The starting design was an 80-residue minibinder that laid its second and third helices against the SAM-dependent MTase TRM10-type domain-containing protein of Adineta steineri. Nothing was measured in a laboratory: every structure and outcome was a computed prediction.

Target sequence: MSSVPSPDIHSDENETTVESTKQKRLPRSAKKRLRYERLREQRKLTGKKKKKRTPSNPTASIVIPSDSSEILTDQLVSVTGKTFKRAANERLAEINRDSEAPMICIDCAYNESMSSKEIASLARQIGRCYSSNRRATKPVRLILTNWSNDSLLAQECRRVNNGFDNYQIILDDKPIYETYPSERLIYLSPNGDKILTEVNEQTIHVIGGLVDESVRKNMTYQSCQDKNITCCKLPIETYMEHSVTGGTFNQILSINQVFDILVTYMTTNDWGQTLKKNIPERKGWVIKNTEDSDNKNKIETV

Starting binder: NENEEKAKEILNKIDEDEEKGTFSLEKAQTIIKSFSKELFGDGDDDDDDSEASKALDKLRLKIYFKLKEFLEKEAAKESQ

Predicted starting complex, target first:
Amino acid sequence: MSSVPSPDIHSDENETTVESTKQKRLPRSAKKRLRYERLREQRKLTGKKKKKRTPSNPTASIVIPSDSSEILTDQLVSVTGKTFKRAANERLAEINRDSEAPMICIDCAYNESMSSKEIASLARQIGRCYSSNRRATKPVRLILTNWSNDSLLAQECRRVNNGFDNYQIILDDKPIYETYPSERLIYLSPNGDKILTEVNEQTIHVIGGLVDESVRKNMTYQSCQDKNITCCKLPIETYMEHSVTGGTFNQILSINQVFDILVTYMTTNDWGQTLKKNIPERKGWVIKNTEDSDNKNKIETV
Amino acid sequence: NENEEKAKEILNKIDEDEEKGTFSLEKAQTIIKSFSKELFGDGDDDDDDSEASKALDKLRLKIYFKLKEFLEKEAAKESQ
Repeated sequence: MSSVPSPDIHSDENETTVESTKQKRLPRSAKKRLRYERLREQRKLTGKKKKKRTPSNPTASIVIPSDSSEILTDQLVSVTGKTFKRAANERLAEINRDSEAPMICIDCAYNESMSSKEIASLARQIGRCYSSNRRATKPVRLILTNWSNDSLLAQECRRVNNGFDNYQIILDDKPIYETYPSERLIYLSPNGDKILTEVNEQTIHVIGGLVDESVRKNMTYQSCQDKNITCCKLPIETYMEHSVTGGTFNQILSINQVFDILVTYMTTNDWGQTLKKNIPERKGWVIKNTEDSDNKNKIETV
Repeated sequence: NENEEKAKEILNKIDEDEEKGTFSLEKAQTIIKSFSKELFGDGDDDDDDSEASKALDKLRLKIYFKLKEFLEKEAAKESQ
């Protein structure tokens, strides 16, 4: 029972400089004009941004709500410049009390395998998962397992995440498999021997709290084998292909990127759309140009 | 107080239109413009921990997520 609403929403505040104005000395009318100018420029750019999709007449009466859903989404964010931190934390507290709400676990069992720099990185990624959950249309119960309040990880979480003590995250000092049966668990690892075909809301998806290192690739997989827990990898290669100009290590996503993929899929129920939205193009992945991927997005063994 | 009643009104209109299947991008745009005016006023209130401010923030959050959910569904339709 930790209903302490006091989140830190740094990632929600776009760094587009809109609010970085330390200009509290600005006259009110100048501030208002500057805001209007930003909204006006944003609308021109977004609405005009290469919408020359050849085939259709771009304007006219057909598409006419003059703003696309993407433009309106940007406007919605701009209009709600005030943060709703308290209410958003209370919303997550209510989700945490709902036993029907989906659960995603970050397994914090690997701290002794990481440097202090890697633990600080993990702490930041945990904060990003919380921020994403707070903004999610369908939030989840976020649980950290193998958690110790006195660990370096806990110290780093409090240091890098403003208000971490008020985060609505479930903390458990035990492994997830001591509370939930292995049949409800799917561990996500780039080395998983099965491909995740859906995100089932009754299944607890577990992300290893282990910041990337090639030396550690199989640690999460081996743990799954030892505990007889299903280990899956995300279906990136099923729906995307490696760009010849990319050079990035293709299976290494940050913990918050994996979290975002899971949460997004619960809304879209579509891997192609979900992966396109959440895997940055600089990772060297592009969507495959084949309808089979989209039409065959159903549960497959493995 | 008055902002709270207006937020309730906006939320009720969204719910009604969703029930009837008549909610649209045009209506969402109208509410986004009205949402700014009705909820932020002329601007510079640094209200804090009052119960009225908390109640208003809850209503704002409900409106925000209803609009966000609708726009996400529309974006899925627009991706081609």

The binder's Leu25, Ile32, Phe40, Tyr64, Leu67 and Leu71 lined a target helix bearing the hydrophobic Leu72, Leu76 and Val79. Its Leu61 rested among the target's Phe84, Ala87, Ala88 and Arg91, and its Phe65 reached the target's Arg135 to Thr137.

## Trial 1

The first trial modeled phenylalanine 40 to aspartate with arginine 60 to tryptophan, and the pair appeared to impair binding. The binder shifted, position 40 let go of the target's Val79 and Thr80, and position 60 left target Phe84. Aspartate probably suited the valine surface poorly. The start remained the reference, the best design so far.

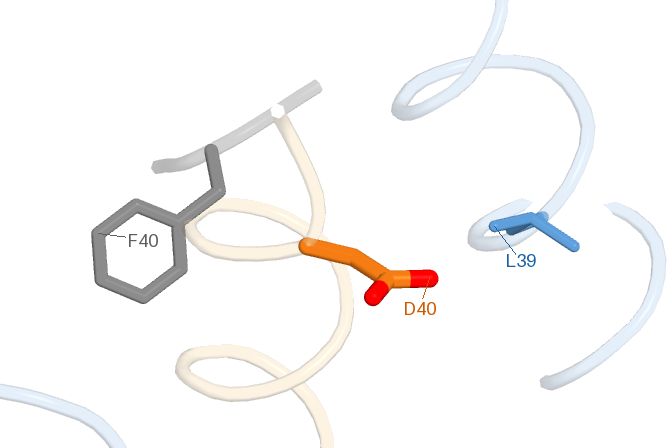
Phenylalanine 40 to aspartate, with the old side chain gray, the new one orange and the target's Leu39 blue. These views use one predicted model apiece and draw its polar contacts as dashes; a bond that most other predictions lack is treated as absent in the text.

## Trial 2

The variant with phenylalanine 40 to leucine, leucine 61 to glutamate and glutamate 72 to arginine was predicted to be far less able to bind. It could not be placed reliably, though putting a charge into Leu61's largely hydrophobic site was one plausible cost.

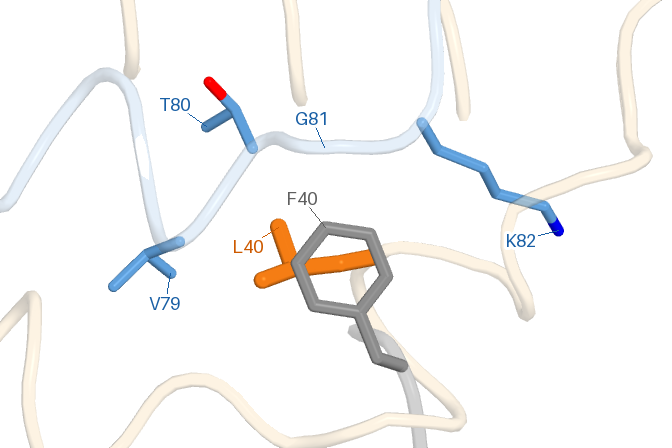
Phenylalanine 40 to leucine, with target Val79 and Thr80.

## Trial 3

Carrying leucine 61 to tryptophan, phenylalanine 65 to tyrosine and leucine 71 to aspartate, the binder was greatly impaired in predicted binding relative to the reference. Its pose was uncertain. Larger rings may have crowded the target's Arg91, or aspartate may have spoiled the packing against target Leu72.

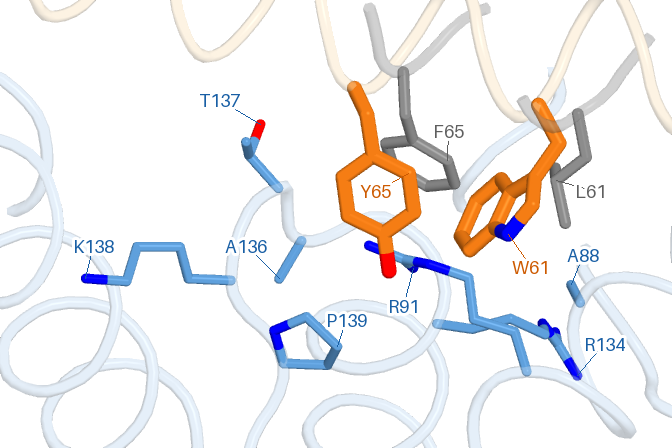
Leucine 61 to tryptophan and phenylalanine 65 to tyrosine, with target Ala88, Arg91 and Thr137.

## Trial 4

Given lysine 68 to asparagine, glutamate 72 to glutamine and glutamate 78 to leucine, the binder was expected to bind worse. The original residues had hydrogen-bonded to the target's Arg135 backbone, Thr137 and Ser69, respectively. Without a dependable pose, the fate of those bonds was unclear.

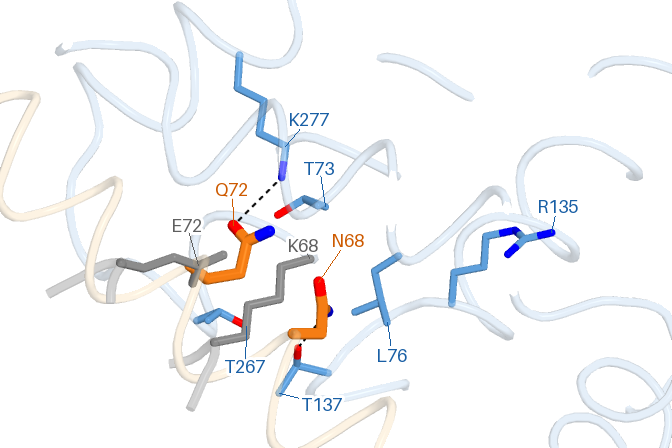
Glutamate 72 to glutamine and lysine 68 to asparagine, with target Arg135 and Thr137.

## Trial 5

Modeled here were serine 36 to lysine and tyrosine 64 to phenylalanine, which appeared to enhance binding. Position 36 stayed against the target's Val79, while ring 64 kept target Leu76 and Thr80 and added Phe84. Shedding the hydroxyl may have suited this oily patch.

As the binder shifted, its Asp57 took over from Asp49 in a salt bridge to target Arg86, and its Glu72 paired with target Lys277. Both replacements entered the reference.

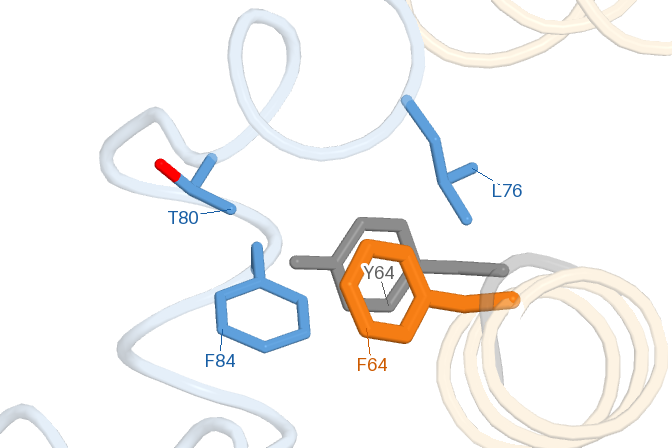
Tyrosine 64 to phenylalanine, with target Leu76, Thr80 and Phe84.

## Trial 6

Aspartate 45 to alanine, aspartate 57 to threonine and glutamate 72 to arginine were predicted to leave the binder much less able to bind. Position 45 had no stable partner either way. The binder's Thr57 and Arg72 touched the target, but the salt bridges to target Arg86 and Lys277 were gone, suggesting that these basic sites preferred acidic partners.

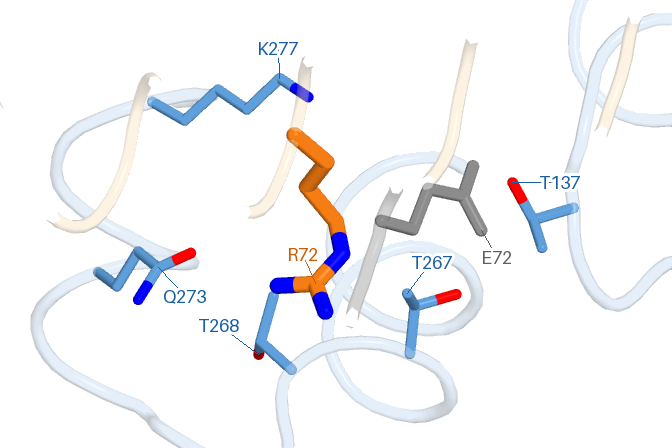
Glutamate 72 to arginine, with target Thr137, Thr267 and Lys277.

## Trial 7

With glutamine 29 to methionine, leucine 61 to tyrosine and phenylalanine 65 to glutamine, computed binding fell far below the reference. No trustworthy pose emerged. The binder's Leu61 and Phe65 had both lain against target Arg91, and more polar substitutes perhaps could not reproduce that fit.

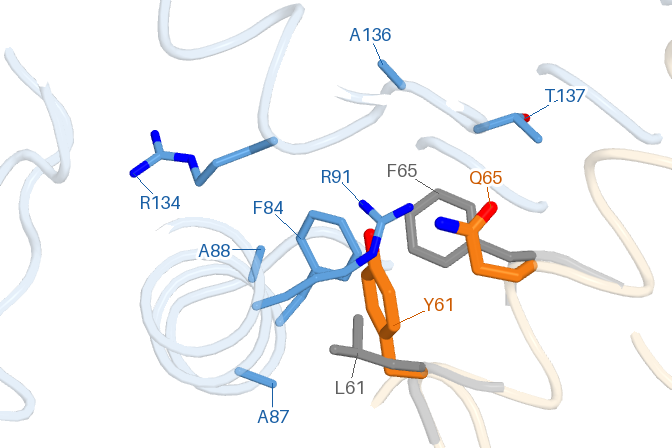
Leucine 61 to tyrosine and phenylalanine 65 to glutamine, with target Phe84, Arg91 and Thr137.

## Trial 8

Given phenylalanine 64 to isoleucine, lysine 68 to glutamine and glutamate 78 to asparagine, the binder was expected to bind far worse. In a shifted pose, position 64 lost target Leu76 and position 78 lost its hydrogen bond to target Ser69. A bond from the new Gln68 to the target's Arg135 backbone apparently did not compensate.

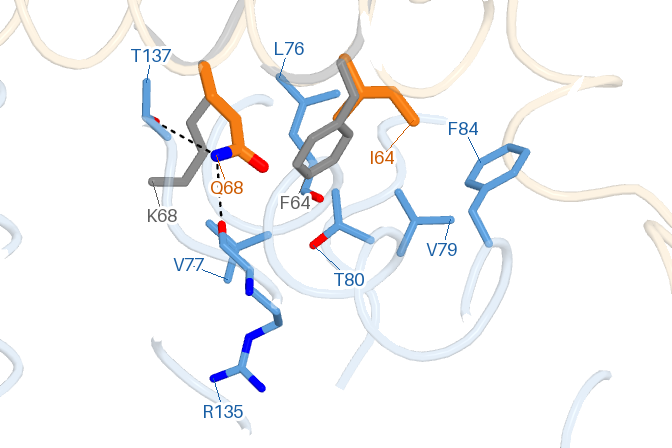
Phenylalanine 64 to isoleucine and lysine 68 to glutamine, with target Leu76, Phe84 and Arg135.

## Trial 9

This trial modeled asparagine 3 to lysine, glutamine 29 to arginine and phenylalanine 40 to tyrosine, and binding appeared to improve. Position 3 stayed out of the interface, and position 29 remained on target Leu72. The tyrosine kept target Val79 and added Thr83, a partly polar surface that might suit a hydroxyl-bearing ring. All three were carried forward, their separate contributions unknown.

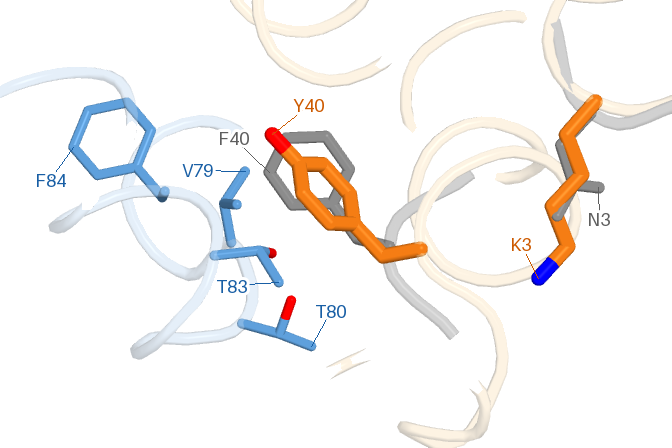
Phenylalanine 40 to tyrosine and asparagine 3 to lysine, with target Val79 and Thr83.

## Trial 10

The variant with isoleucine 31 to threonine, lysine 62 to glutamate and lysine 68 to leucine was predicted to be better able to bind. Of these positions only 68 steadily met the target, trading a hydrogen bond to the target's Arg135 backbone for packing against its Leu76 and Thr137. Leucine plausibly extended the hydrophobic face, although it was not tested alone. The binder's Ser53 also gained a hydrogen bond to target Arg86. This became the reference.

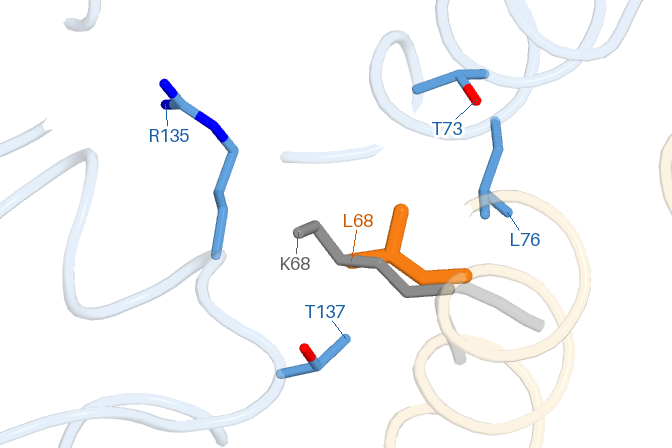
Lysine 68 to leucine, with target Leu76, Arg135 and Thr137.

## Trial 11

Carrying aspartate 47 to glycine, glutamate 69 to asparagine and alanine 75 to threonine, the binder was severely impaired in predicted binding. Loop position 47 gave up salt bridges to the target's Lys82 and Arg86, and position 69 left target Thr137. These losses seemingly outweighed the new threonine's hydrogen bonds to target Ser69.

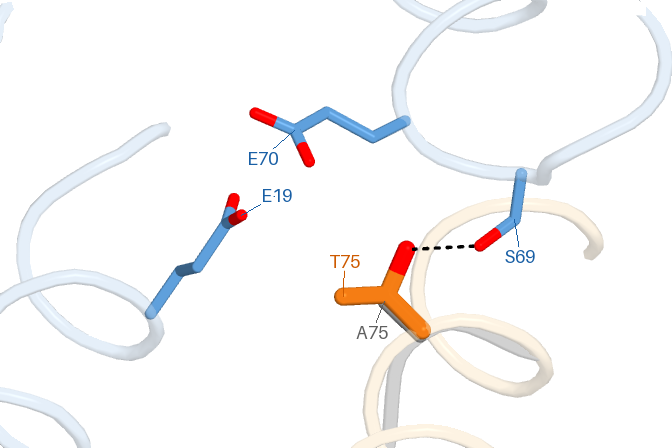
Alanine 75 to threonine, with target Ser69 and Glu70.

## Trial 12

With arginine 29 to glutamate and tyrosine 40 to phenylalanine, the binder was expected to bind much worse. Position 29 still touched target Leu72, but the reference's salt bridge to target Asp67 disappeared with the charge reversal, a likely cost. The phenylalanine kept target Val79 and also met Thr83.

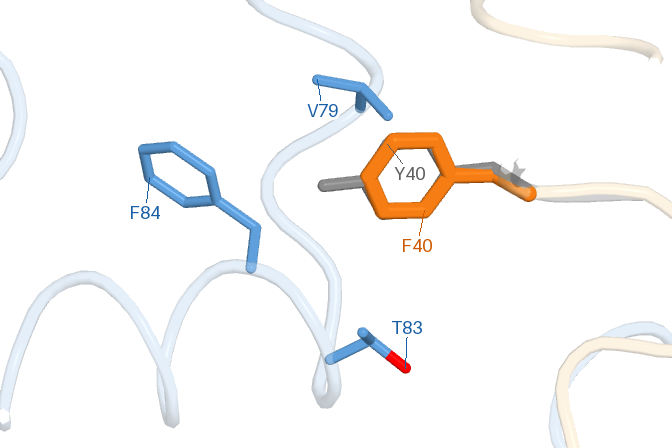
Tyrosine 40 to phenylalanine, with target Val79, Thr83 and Phe84.

## Trial 13

Modeled together, tyrosine 40 to phenylalanine and phenylalanine 64 to histidine appeared to weaken binding sharply. The binder's placement was unresolved. Its Phe64 had nestled among the target's Leu76, Val77, Val79 and Phe84, probably poor surroundings for a polar histidine.

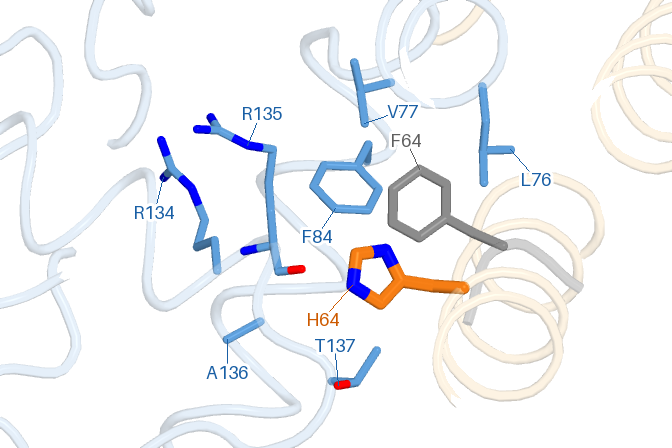
Phenylalanine 64 to histidine, with target Leu76, Val77 and Phe84.

## Trial 14

Arginine 29 to glutamine, lysine 36 to serine and tyrosine 40 to phenylalanine were predicted to leave the binder far less able to bind. Restoring these starting residues removed the salt bridge to target Asp67 and a hydrogen bond to target Ser78, while ring 40 moved from target Val79 to Phe84. The shorter side chains at 29 and 36 presumably lacked the reach or charge for those polar partners.

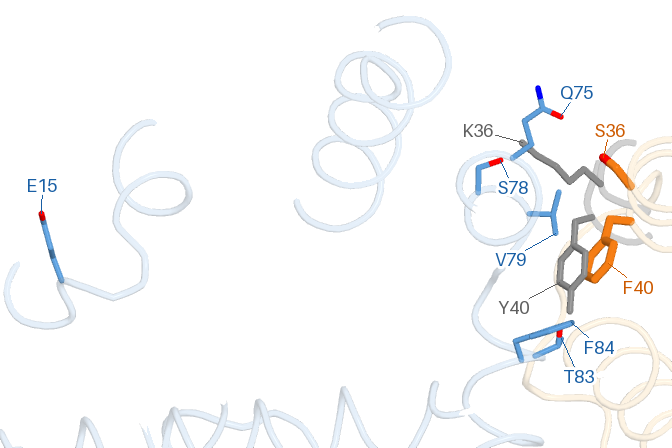
Tyrosine 40 to phenylalanine and lysine 36 to serine, with target Ser78, Val79 and Phe84.

## Trial 15

Bearing alanine 28 to methionine, alanine 75 to asparagine and glutamate 78 to histidine, the binder fell below the reference in computed binding. The methionine settled on target Leu72 and the asparagine hydrogen-bonded to target Ser69 and the Glu70 backbone, but the histidine only grazed that serine. Losing the glutamate's hydrogen bonds there may have outweighed the gains.

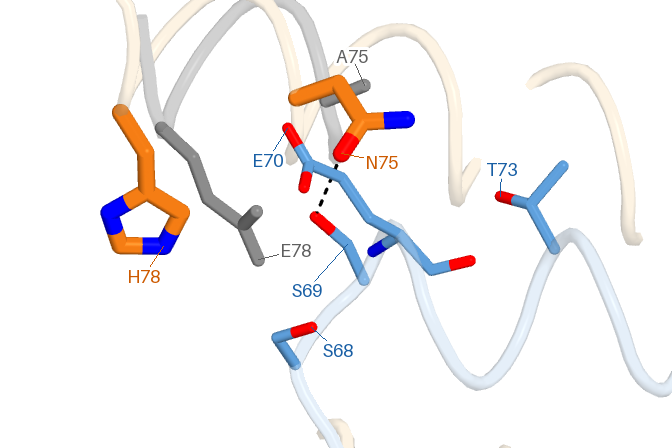
Alanine 75 to asparagine and glutamate 78 to histidine, with target Ser69 and Glu70.

## Trial 16

Given alanine 28 to threonine and leucine 68 to methionine, the binder was expected to bind far worse. It adopted a different pose, with position 28 moving from the edge of target Leu72 to Val79, and position 68 exchanging target Thr137 for Phe84. The contacts did not explain why such modest replacements moved it.

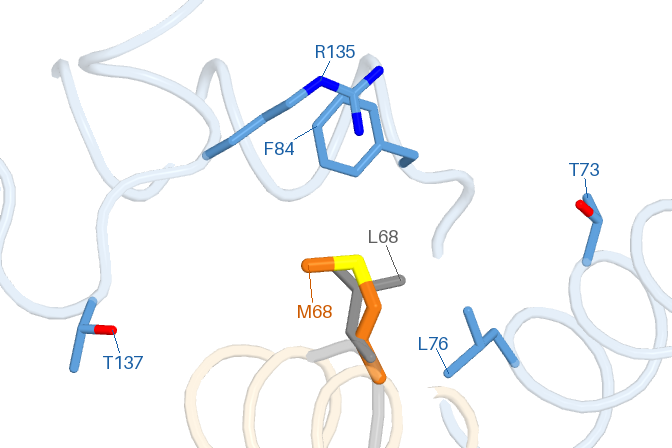
Leucine 68 to methionine, with target Leu76, Phe84 and Thr137.

## Trial 17

Modeled in this case were glutamate 26 to histidine and aspartate 57 to leucine, which appeared to impair binding greatly. No pose could be trusted. Removing a negative charge near target Asp67 might have helped, but leucine could not keep the salt bridge to target Arg86, possibly the greater effect.

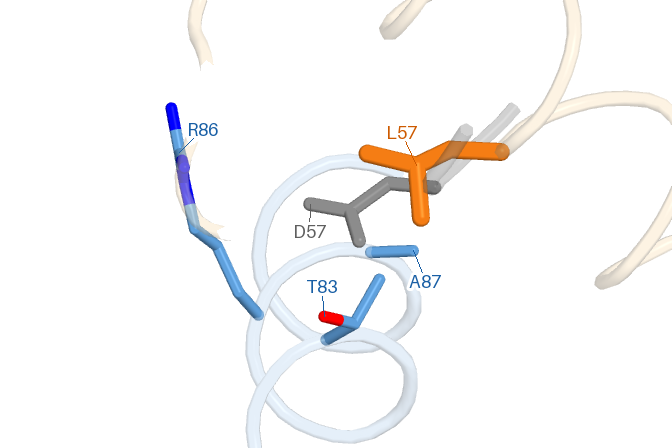
Aspartate 57 to leucine, with target Thr83, Arg86 and Ala87.

## The resulting design

The best design came from trial 10 and was predicted to bind far better than the start, with a confidently modeled interface. It carried Lys36 and Phe64 from trial 5, Lys3, Arg29 and Tyr40 from trial 9, and Thr31, Glu62 and Leu68 from trial 10.

Final binder: NEKEEKAKEILNKIDEDEEKGTFSLEKARTTIKSFKKELYGDGDDDDDDSEASKALDKLRLEIFFKLLEFLEKEAAKESQ

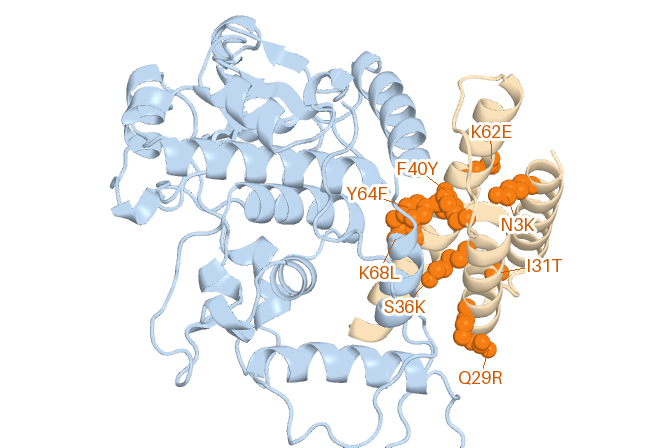
The whole final complex, with the target pale blue, the binder pale orange and side chains that differ from the start as orange spheres.

Because replacements always came in groups, individual preferences remained inferences. The predictions favored a hydrophobic binder face: Leu25, Ile32, Phe35, Leu67, Leu68 and Leu71 along the target's Leu72 and Leu76, the binder's Leu61 and Phe64 against target Phe84, and its Phe65 between target Arg91 and Thr137.

Around that face they favored matched partners: arginine at 29 for target Asp67, lysine at 36 for target Ser78, tyrosine at 40 over target Val79, acids at 47 and 57 for target Arg86, and glutamates at 72 and 78 for target Thr137 and Ser69. They disfavored variants that put polar or bulkier residues into the hydrophobic center, removed salt bridges, or traded established polar contacts for new ones at position 75.